# Editing a nanobody against a Sphingomonadales ACT domain protein

The surface this nanobody covered ran across several β-strands and onto a neighbouring helix of its target, an ACT domain-containing protein from Sphingomonadales.

Target sequence: MTDRITIEYTPNEGATLRLLGLIERRGFRITAISMAEAAGGRHAALTLDLSARGGARALDTLGLQLRRLSDVQWVGAAPRAQLGRHLGEAA

Starting nanobody: QVQLQESGGGLVQAGGSLRLSCAASGGDFSKYVMGWFRQAPGKEREFVAASGRFGPNTYYADSVRGRFTISRDNAKNTVYLEMNSLKPEDTAVYYCAAGRRFYFLGTPGFEPEFWGQGTQVTVSS

The predicted pose of the binder on its target:
């Protein structure tokens, strides 16, 4: 099973390699990569095709780990059920 | 300090269309993931759509997928929500929102830092 994910990030020194390394350490085999820069090199997007080597919920764990990276602004994946739930609230 | 102002709301018949706009000022618009939320009377505010900082990456709530389109124009500091095939259940105050990060891998997460004041959309049957 191949999953496609997109990641938008600030391409600081080492950021691209750090993202790829994290994905592989979580048990994904990367089967396709494309990367493009924008905004004069201040913004980058990766599109990755992945196959999981070890488990069905590895994508959930990957998502939690990507959330910890301050230079990552967008992570999208092939649709699982999208929930029409609150994502924010005004005080 | 980013300020957001929505426009384009109003009354429309079921099956009709509306386009909402949200103008941003007071900051670097291109740093933000932009989104739309809505709140119907007596209900909690719910996510509608989000757009990545520069481009084609978008995400929609299931209830609006295929009917609504989010887009942005960074040169004009503006995000749009084109709403088609409107239903009475789309009646709500629609809010523009800006945040630094959006995730839809595993548990979805978008936590806006700035909100607009809202624009009323009413869809009559």
């Amino acid at each position: 099973m191949t999953d496609r994910i997109t990641i938008e990030y600030t391409p600081n020194e080492g950021a691209t390699l750090r993202l790829l390394g994290l994905i592989e350490r979580r048990g994904f085999r990367i089967t396709a990569i494309s990367m493009a820069e924008a905004a004069g090199g201040r913004h980058a997007a990766l599109t990755l095709d992945l196959s999981a080597r070890g488990g069905a919920r590895a994508l959930d764990t990957l998502g939690l780990q990507l959330r910890r990276l301050s230079d990552v602004q967008w992570v999208g994946a092939a649709p699982r059920a999208q929930l029409g739930r609150h994502l924010g609230e005004a005080a | 300090q980013v300020q957001l102002q929505e426009s384009g709301g109003g009354l429309v018949q079921a099956g009709g269309s509306l386009r909402l706009s949200c103008a941003a000022s007071g900051g670097d618009f291109s740093k933000y993931v932009m989104g739309w939320f809505r709140q119907a009377p007596g209900k909690e505010r719910e996510f509608v759509a989000a757009s990545g900082r520069f481009g084609p990456n978008t995400y929609y709530a299931d209830s609006v997928r295929g009917r609504f389109t989010i887009s942005r124009d960074n040169a004009k500091n503006t995000v749009y929500l084109e709403m088609n095939s409107l239903k009475p259940e789309d009646t709500a105050v629609y809010y523009c929102a800006a945040g630094r990060r959006f995730y839809f891998l595993g548990t979805p997460g978008f936590e806006p830092e700035f909100w607009g004041q809202g624009t009323q959309v009413t869809v009559s049957s």

Numbering runs sequentially along each chain, not by an antibody scheme. The nanobody's CDR2 lay over the target's Glu8, His43 and Trp74, while CDR3 paired with the backbone at target Gln73 and Val75 and reached Arg67 on the helix.

All complexes here were modelled, and every binding outcome is a prediction rather than a measurement. Each mutant was built on the best design so far, the baseline, and compared with it. Edited residues always belong to the nanobody, and the partners they touched to the target.

## p.Asn57Asp/p.Pro108Val/p.Glu111Ser

Asn57 in CDR2 lay against target Thr6 and Trp74 and hydrogen-bonded to Glu8. In CDR3, Pro108 grazed Arg67 and Glu111 had no lasting partner. The combination was predicted to be a setback. No reliable pose emerged, but an aspartate facing Glu8 would plausibly trade a hydrogen bond for repulsion.

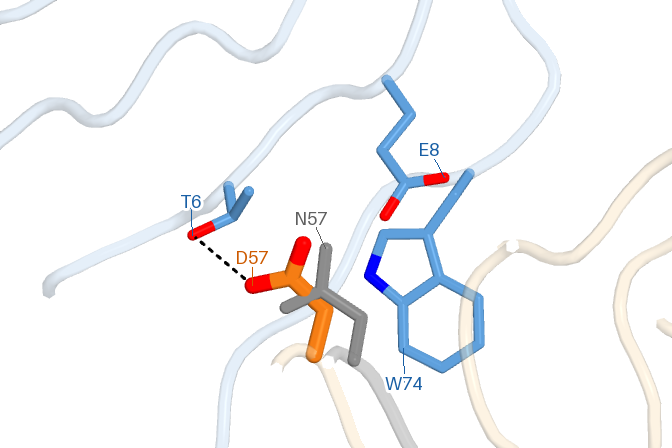
Edit p.Asn57Asp beside target Thr6, Glu8 and Trp74, with the old side chain gray, the new one orange and target residues blue. These views use one predicted model apiece and draw its polar contacts as dashes; the text counts only contacts that most of the models share.

## p.Phe54Val/p.Tyr59Phe/p.Gly106Arg

In CDR2, Phe54 rested on target Ala39 and His43, and Tyr59 on Trp74; CDR3's Gly106 brushed Asp60. When it came to predicted binding, this mutant stayed level and was not kept. The pose shifted: Val54 settled against Glu8, Ala36 to Ala38 and His43 to Ala45, Phe59 retained Trp74, and Arg106 reached Ala56 and Asp60. Binder Arg53 gained a salt bridge to Glu8. The new contacts apparently only compensated for the old arrangement.

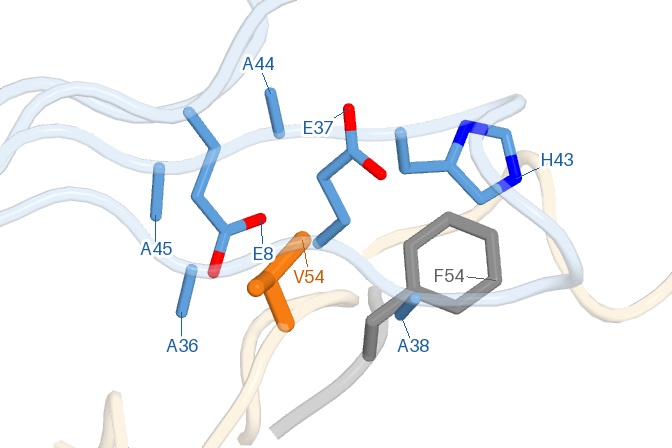
Edit p.Phe54Val near target Glu8, Ala36, Ala38 and His43, the old binder superposed on the new pose.

## p.Leu105Gly/p.Thr107Gly

CDR3's Leu105 nestled against target Leu62, Gly63 and Val75, and the Thr107 backbone hydrogen-bonded to Arg67. With both turned to glycine, the modelled association seemed to hold, and the baseline stayed. Those contacts disappeared, but the pose moved and binder Arg53 again formed a salt bridge with Glu8, perhaps offsetting the loss. Neither side chain looked essential.

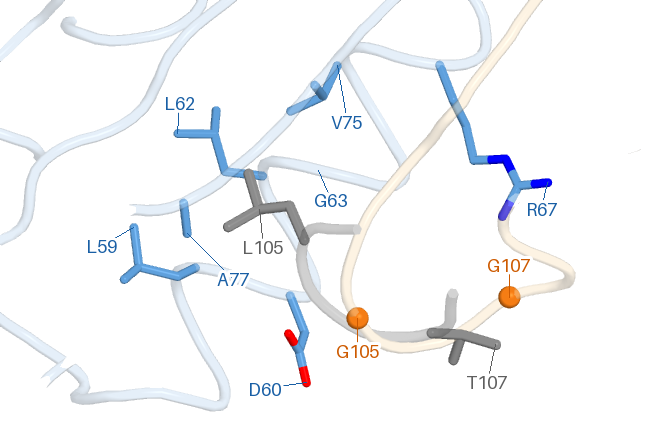
Edits p.Leu105Gly/p.Thr107Gly near target Leu62, Gly63, Arg67 and Val75.

## p.Gly52Arg/p.Arg101Gly

Gly52 in CDR2 skimmed target Glu8 and Trp74, while Arg101 in CDR3 hydrogen-bonded to the backbone of Arg67 and Leu69. Predicted binding strength was far lower than the baseline's, with no trustworthy pose. Arginine may have crowded position 52, and glycine could not replace the side-chain bonds at 101; either could have been responsible.

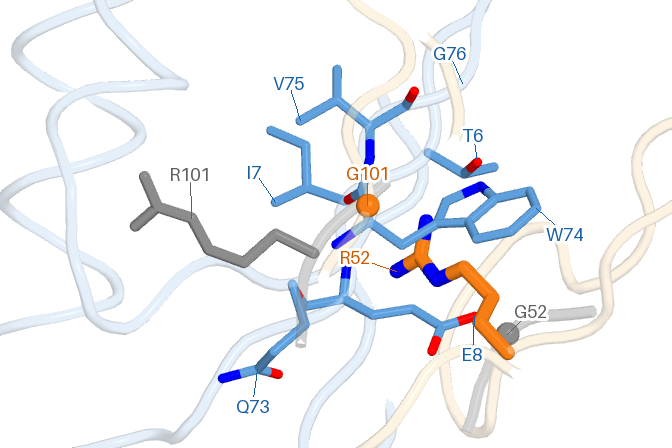
Edits p.Gly52Arg/p.Arg101Gly near target Glu8, Gln73 and Trp74, overlaid on the earlier pose.

## p.Thr58Glu/p.Arg101Glu

Thr58 in CDR2 hardly reached target Trp74, and Arg101 held the backbone at the helix end. Engineered into the baseline, these edits greatly loosened predicted binding and left the pose uncertain. Exposed carbonyls at a helix's C-terminus favour a positive donor, so Glu101 was the likelier culprit.

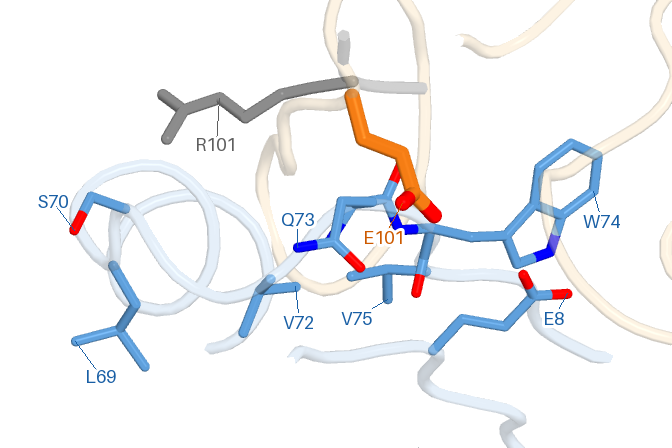
Edit p.Arg101Glu near target Leu69, Ser70 and Val72, overlaid on the earlier pose.

## p.Pro56Glu/p.Tyr103Phe

Pro56 in CDR2 had no consistent partner. CDR3's Tyr103 lay on target Arg67 and Val75 and hydrogen-bonded to the Val72 backbone. This mutant was computed to bind more tightly and became the baseline.

Phe103 added packing against Leu66 and Val72, and binder Arg101 took up a bond to the Val72 backbone, which may have made the hydroxyl dispensable. Glu56 hydrogen-bonded to His43 but sat close to the like-charged Glu8, so its contribution was unclear.

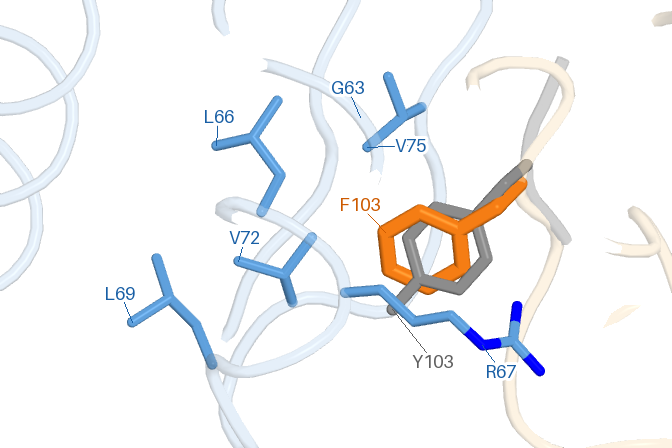
Edit p.Tyr103Phe among target Leu66, Arg67, Val72 and Val75.

## p.Ala50Arg/p.Glu56Met

Ala50 in CDR2 sat against target Trp74, and Glu56 touched Glu8 and His43. The pair was likely a major setback for predicted binding, and gave no dependable pose. I suspect arginine was too large for alanine's place against the indole, though methionine also forfeited the His43 bond.

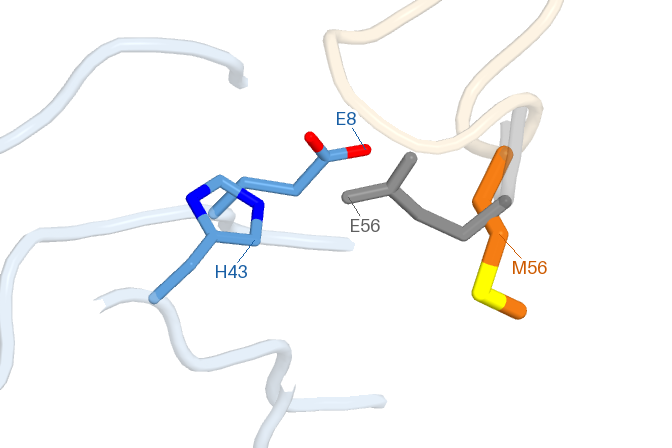
Edit p.Glu56Met beside target Glu8 and His43, overlaid on the earlier pose.

## p.Ser51Gly/p.Arg53Lys/p.Leu105Arg

In CDR2, Ser51 grazed target Trp74 and Arg53 hydrogen-bonded to His43 and Gln73; Leu105 lay on Gly63 and Val75. Here, predicted binding got much worse, and the complex could not be placed confidently. Lysine may not have reproduced the guanidinium's bridging, and Arg105 would bring charge to a largely nonpolar patch.

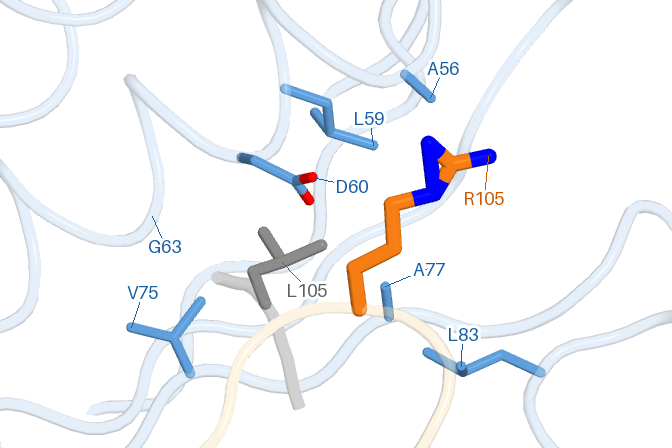
Edit p.Leu105Arg near target Leu59, Asp60, Gly63 and Val75.

## p.Gly52Gln/p.Thr107Val

Gly52 only skimmed target Glu8 and Trp74, and Thr107 now merely brushed Leu64 and Arg67. With these edits, the modelled association seemed to deteriorate sharply, and no convincing pose remained. Since Thr107 had earlier proved expendable, lack of room at position 52 was the more plausible cause.

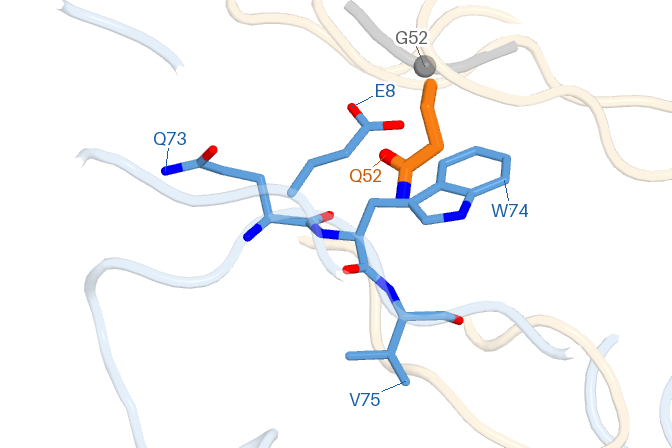
Edit p.Gly52Gln near target Glu8, Gln73 and Trp74, overlaid on the earlier pose.

## p.Arg53Tyr/p.Tyr59Arg

Arg53 bridged target His43 and Gln73, and Tyr59 rested on Trp74 and Leu87. Computed binding strength fell far below the baseline's, without a credible pose. Both losses could have mattered: the bridging donor at 53, and the ring at 59, which the tolerated phenylalanine had preserved.

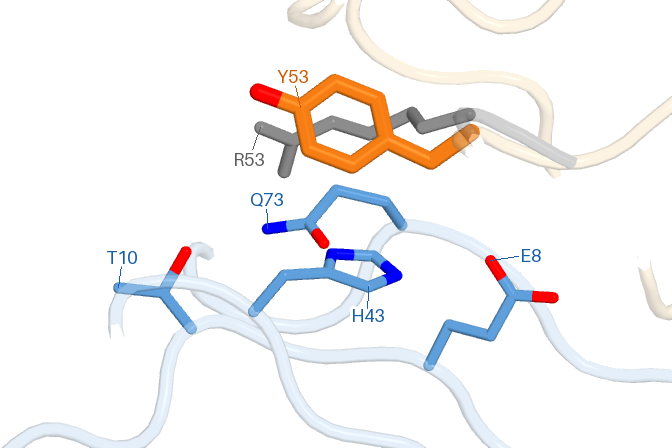
Edit p.Arg53Tyr near target Glu8, His43 and Gln73, overlaid on the earlier pose.

## p.Arg100Pro/p.Phe104Gly

In CDR3, Arg100 scarcely met target Gln73, while Phe104 paired with the Val75 backbone and leaned on Ala77. Introduced into the baseline, these edits tightened predicted binding and were carried forward.

Gly104 kept the backbone pairing, so the ring was unnecessary for it, and Pro100 remained peripheral. Contacts were otherwise lost rather than gained, leaving the improvement unexplained; proline may have helped set the loop's shape.

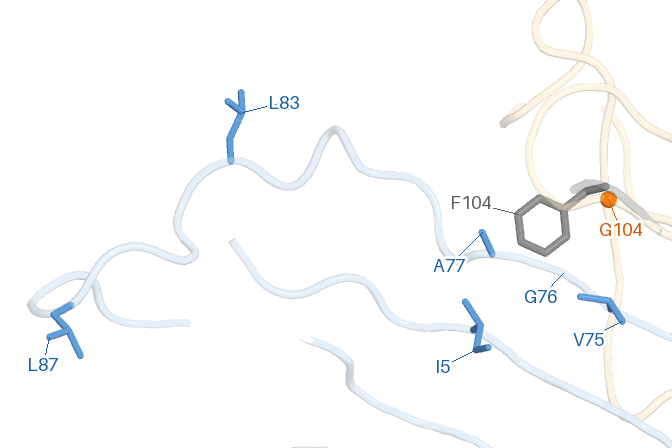
Edit p.Phe104Gly beside target Val75, Gly76 and Ala77.

## p.Pro100Arg/p.Arg101Lys/p.Gly109Glu

Pro100 grazed target Gln73, Arg101 bonded to the Arg67 and Leu69 backbone, and Gly109, further along CDR3, brushed Arg67. The prediction put this mutant on par with the baseline, which stood. Lys101 preserved the backbone bonds and Glu109 formed a salt bridge with Arg67. Arg100 still hardly touched the target, and losing the proline may have cancelled a gain.

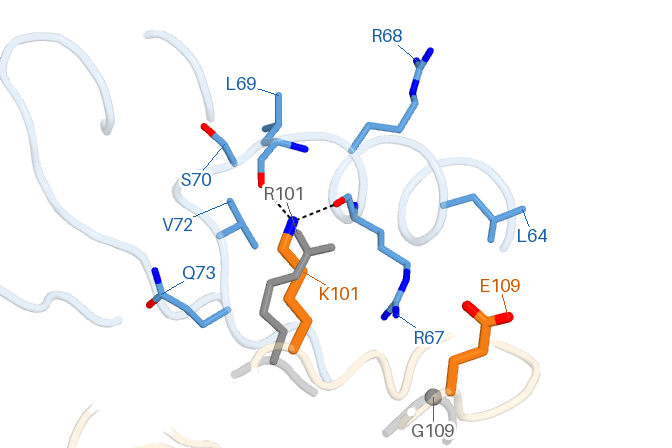
Edits p.Arg101Lys/p.Gly109Glu near target Arg67, Leu69 and Gln73.

## p.Gly106Ser/p.Gly109Glu

Gly106 had no steady partner, and Gly109 lay at the fringe of target Arg67. The pair was a predicted improvement and became the baseline. Glu109 again formed the salt bridge, Ser106 just reached Asp60, and binder Gly104 extended its backbone pairing to Ala77. Charge complementarity and longer pairing could both have helped, though neither edit was tested alone.

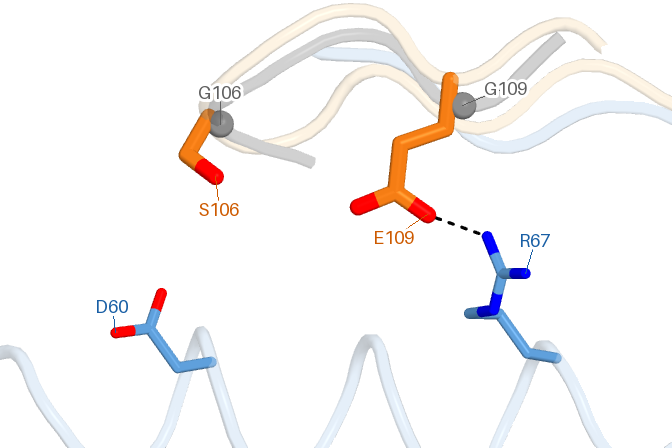
Edits p.Gly106Ser/p.Gly109Glu beside target Asp60 and Arg67.

## p.Gly52His/p.Phe103Val

Gly52 still lay just off target Glu8 and Trp74, and Phe103 covered Arg67, Val72 and Val75. For this mutant, predicted binding got far worse, with no settled pose. Every side chain tried at 52 had accompanied a collapse, suggesting crowding, although valine was probably also too short to replace the ring at 103.

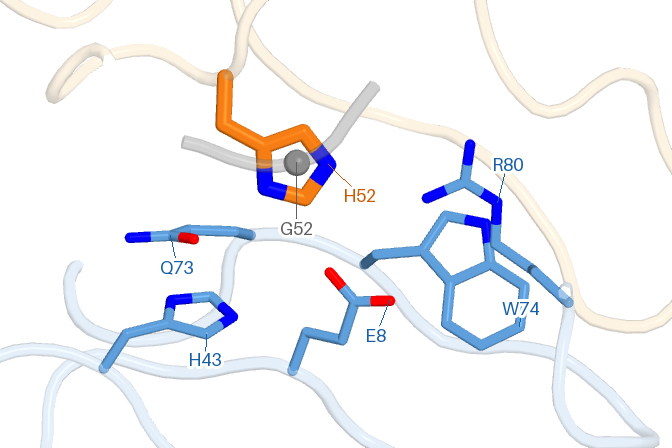
Edit p.Gly52His near target Glu8, His43, Gln73 and Trp74.

## p.Glu56His/p.Arg101Lys/p.Leu105Gly

In this baseline Glu56 bonded to target His43 while close to Glu8. Arg101 held the Arg67 and Leu69 backbone, and Leu105 touched Ile5, Leu59, Val75 and Gly76. With these edits, the modelled association seemed to improve, and all were kept.

The pose shifted. His56 lay on Ala45, Lys101 added the Val72 backbone to its partners, and Gly105 made only glancing contact. Binder Thr58 now paired with the target's Gly88 backbone, and Tyr59 reached His86. The edits at 101 and 105 had each appeared in neutral mutants, so relief of the Glu8 repulsion was an attractive explanation. It could not be the whole story at 56, since methionine had accompanied a collapse, albeit alongside Arg50.

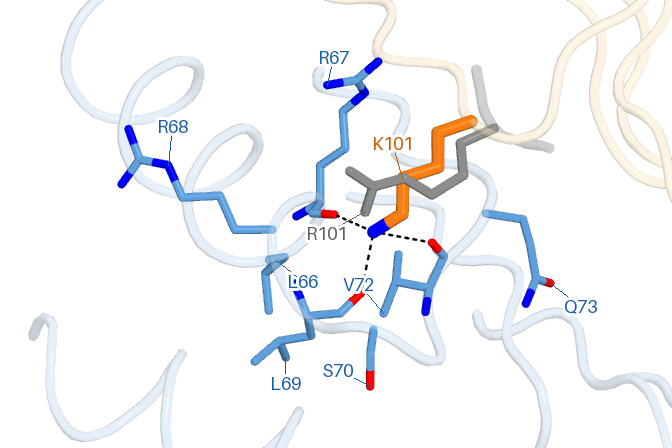
Edit p.Arg101Lys near target Arg67, Leu69 and Val72.

## p.Lys101Asn/p.Ser106His

Lys101 bonded to the backbone of target Arg67, Leu69 and Val72, and Ser106 now engaged Asp60 through both backbone and side chain. Predicted binding strength was much lower than the baseline's, and the pose was unresolved. Asparagine lacks lysine's reach and charge, and histidine may have disturbed the Asp60 bonds. Bulk alone was a doubtful explanation at 106, where arginine had once been tolerated.

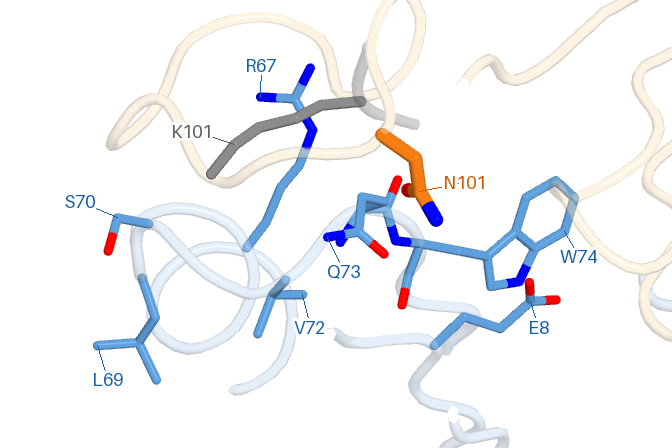
Edit p.Lys101Asn near target Arg67, Leu69 and Val72, overlaid on the earlier pose.

## p.Gly105Tyr/p.Glu109Val

Gly105 skimmed target Asp60, Ala77 and His86, and Glu109 by now only brushed Leu64 and Arg67. Built into the baseline, these edits loosened predicted binding substantially. Tyr105 packed against Leu59, Asp60, Gly63, Val75 and Ala77, while Val109 stayed marginal. But the pose moved, costing the nanobody its Arg53 bond to His43, its Thr58 pairing with Gly88 and its Tyr59 contact with His86. Filling space locally may have displaced CDR2, though the lost charge at 109 could also have contributed.

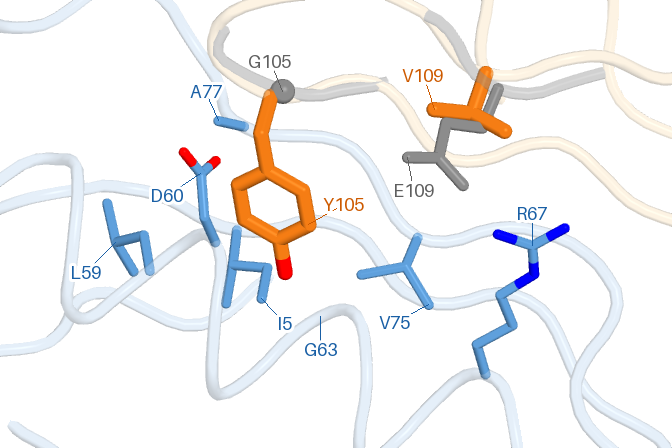
Edits p.Gly105Tyr/p.Glu109Val near target Leu59, Asp60, Arg67 and Val75.

## The resulting design

The best design was the baseline left by p.Glu56His/p.Arg101Lys/p.Leu105Gly: QVQLQESGGGLVQAGGSLRLSCAASGGDFSKYVMGWFRQAPGKEREFVAASGRFGHNTYYADSVRGRFTISRDNAKNTVYLEMNSLKPEDTAVYYCAAGPKFFGGSTPEFEPEFWGQGTQVTVSS

Relative to the start it carried p.Pro56His/p.Arg100Pro/p.Arg101Lys/p.Tyr103Phe/p.Phe104Gly/p.Leu105Gly/p.Gly106Ser/p.Gly109Glu. It was predicted to bind far better, with a confidently modelled interface. Its framework residues Tyr60, Asp62 and Arg65 also engaged the target's Arg85–His86 loop, including a salt bridge from Asp62 to Arg85.

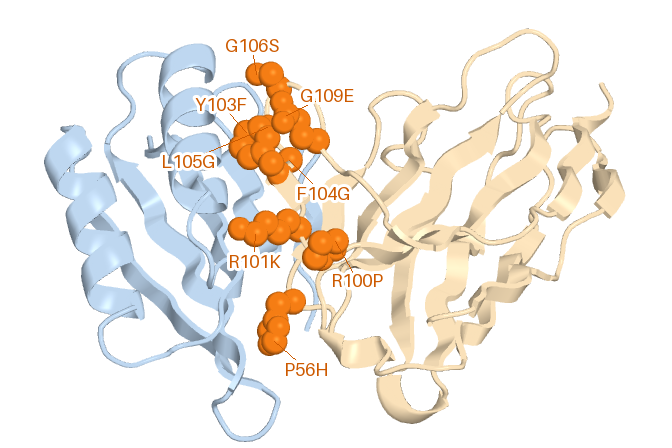
The final complex, target pale blue and binder pale orange, with side chains that differ from the start as orange spheres.

## What this target wants

The predictions favour a binder whose backbone at 102 and 104 pairs with target Gln73, Val75 and Ala77, while binder Val33, Ala50, Tyr59 and Phe102 surround target Trp74. In CDR3, they favour a long positive side chain at 101 for the helix-end backbone, an aromatic at 103 against target Arg67 and Val75, glycines at 104 and 105, and serine at 106 for target Asp60. Pro100 and Glu109 came with gains, but without lasting close contacts.

In CDR2, they favour glycine at 52, arginine at 53 for target His43 and Gln73, histidine at 56, a neutral hydrogen-bonding residue at 57 for target Glu8, and a ring at 59. They disfavour bulk at 50 or 52, an acid at 57, short or acidic residues at 101, and arginine or tyrosine at 105. Because edits always came in groups, these preferences remain inferences.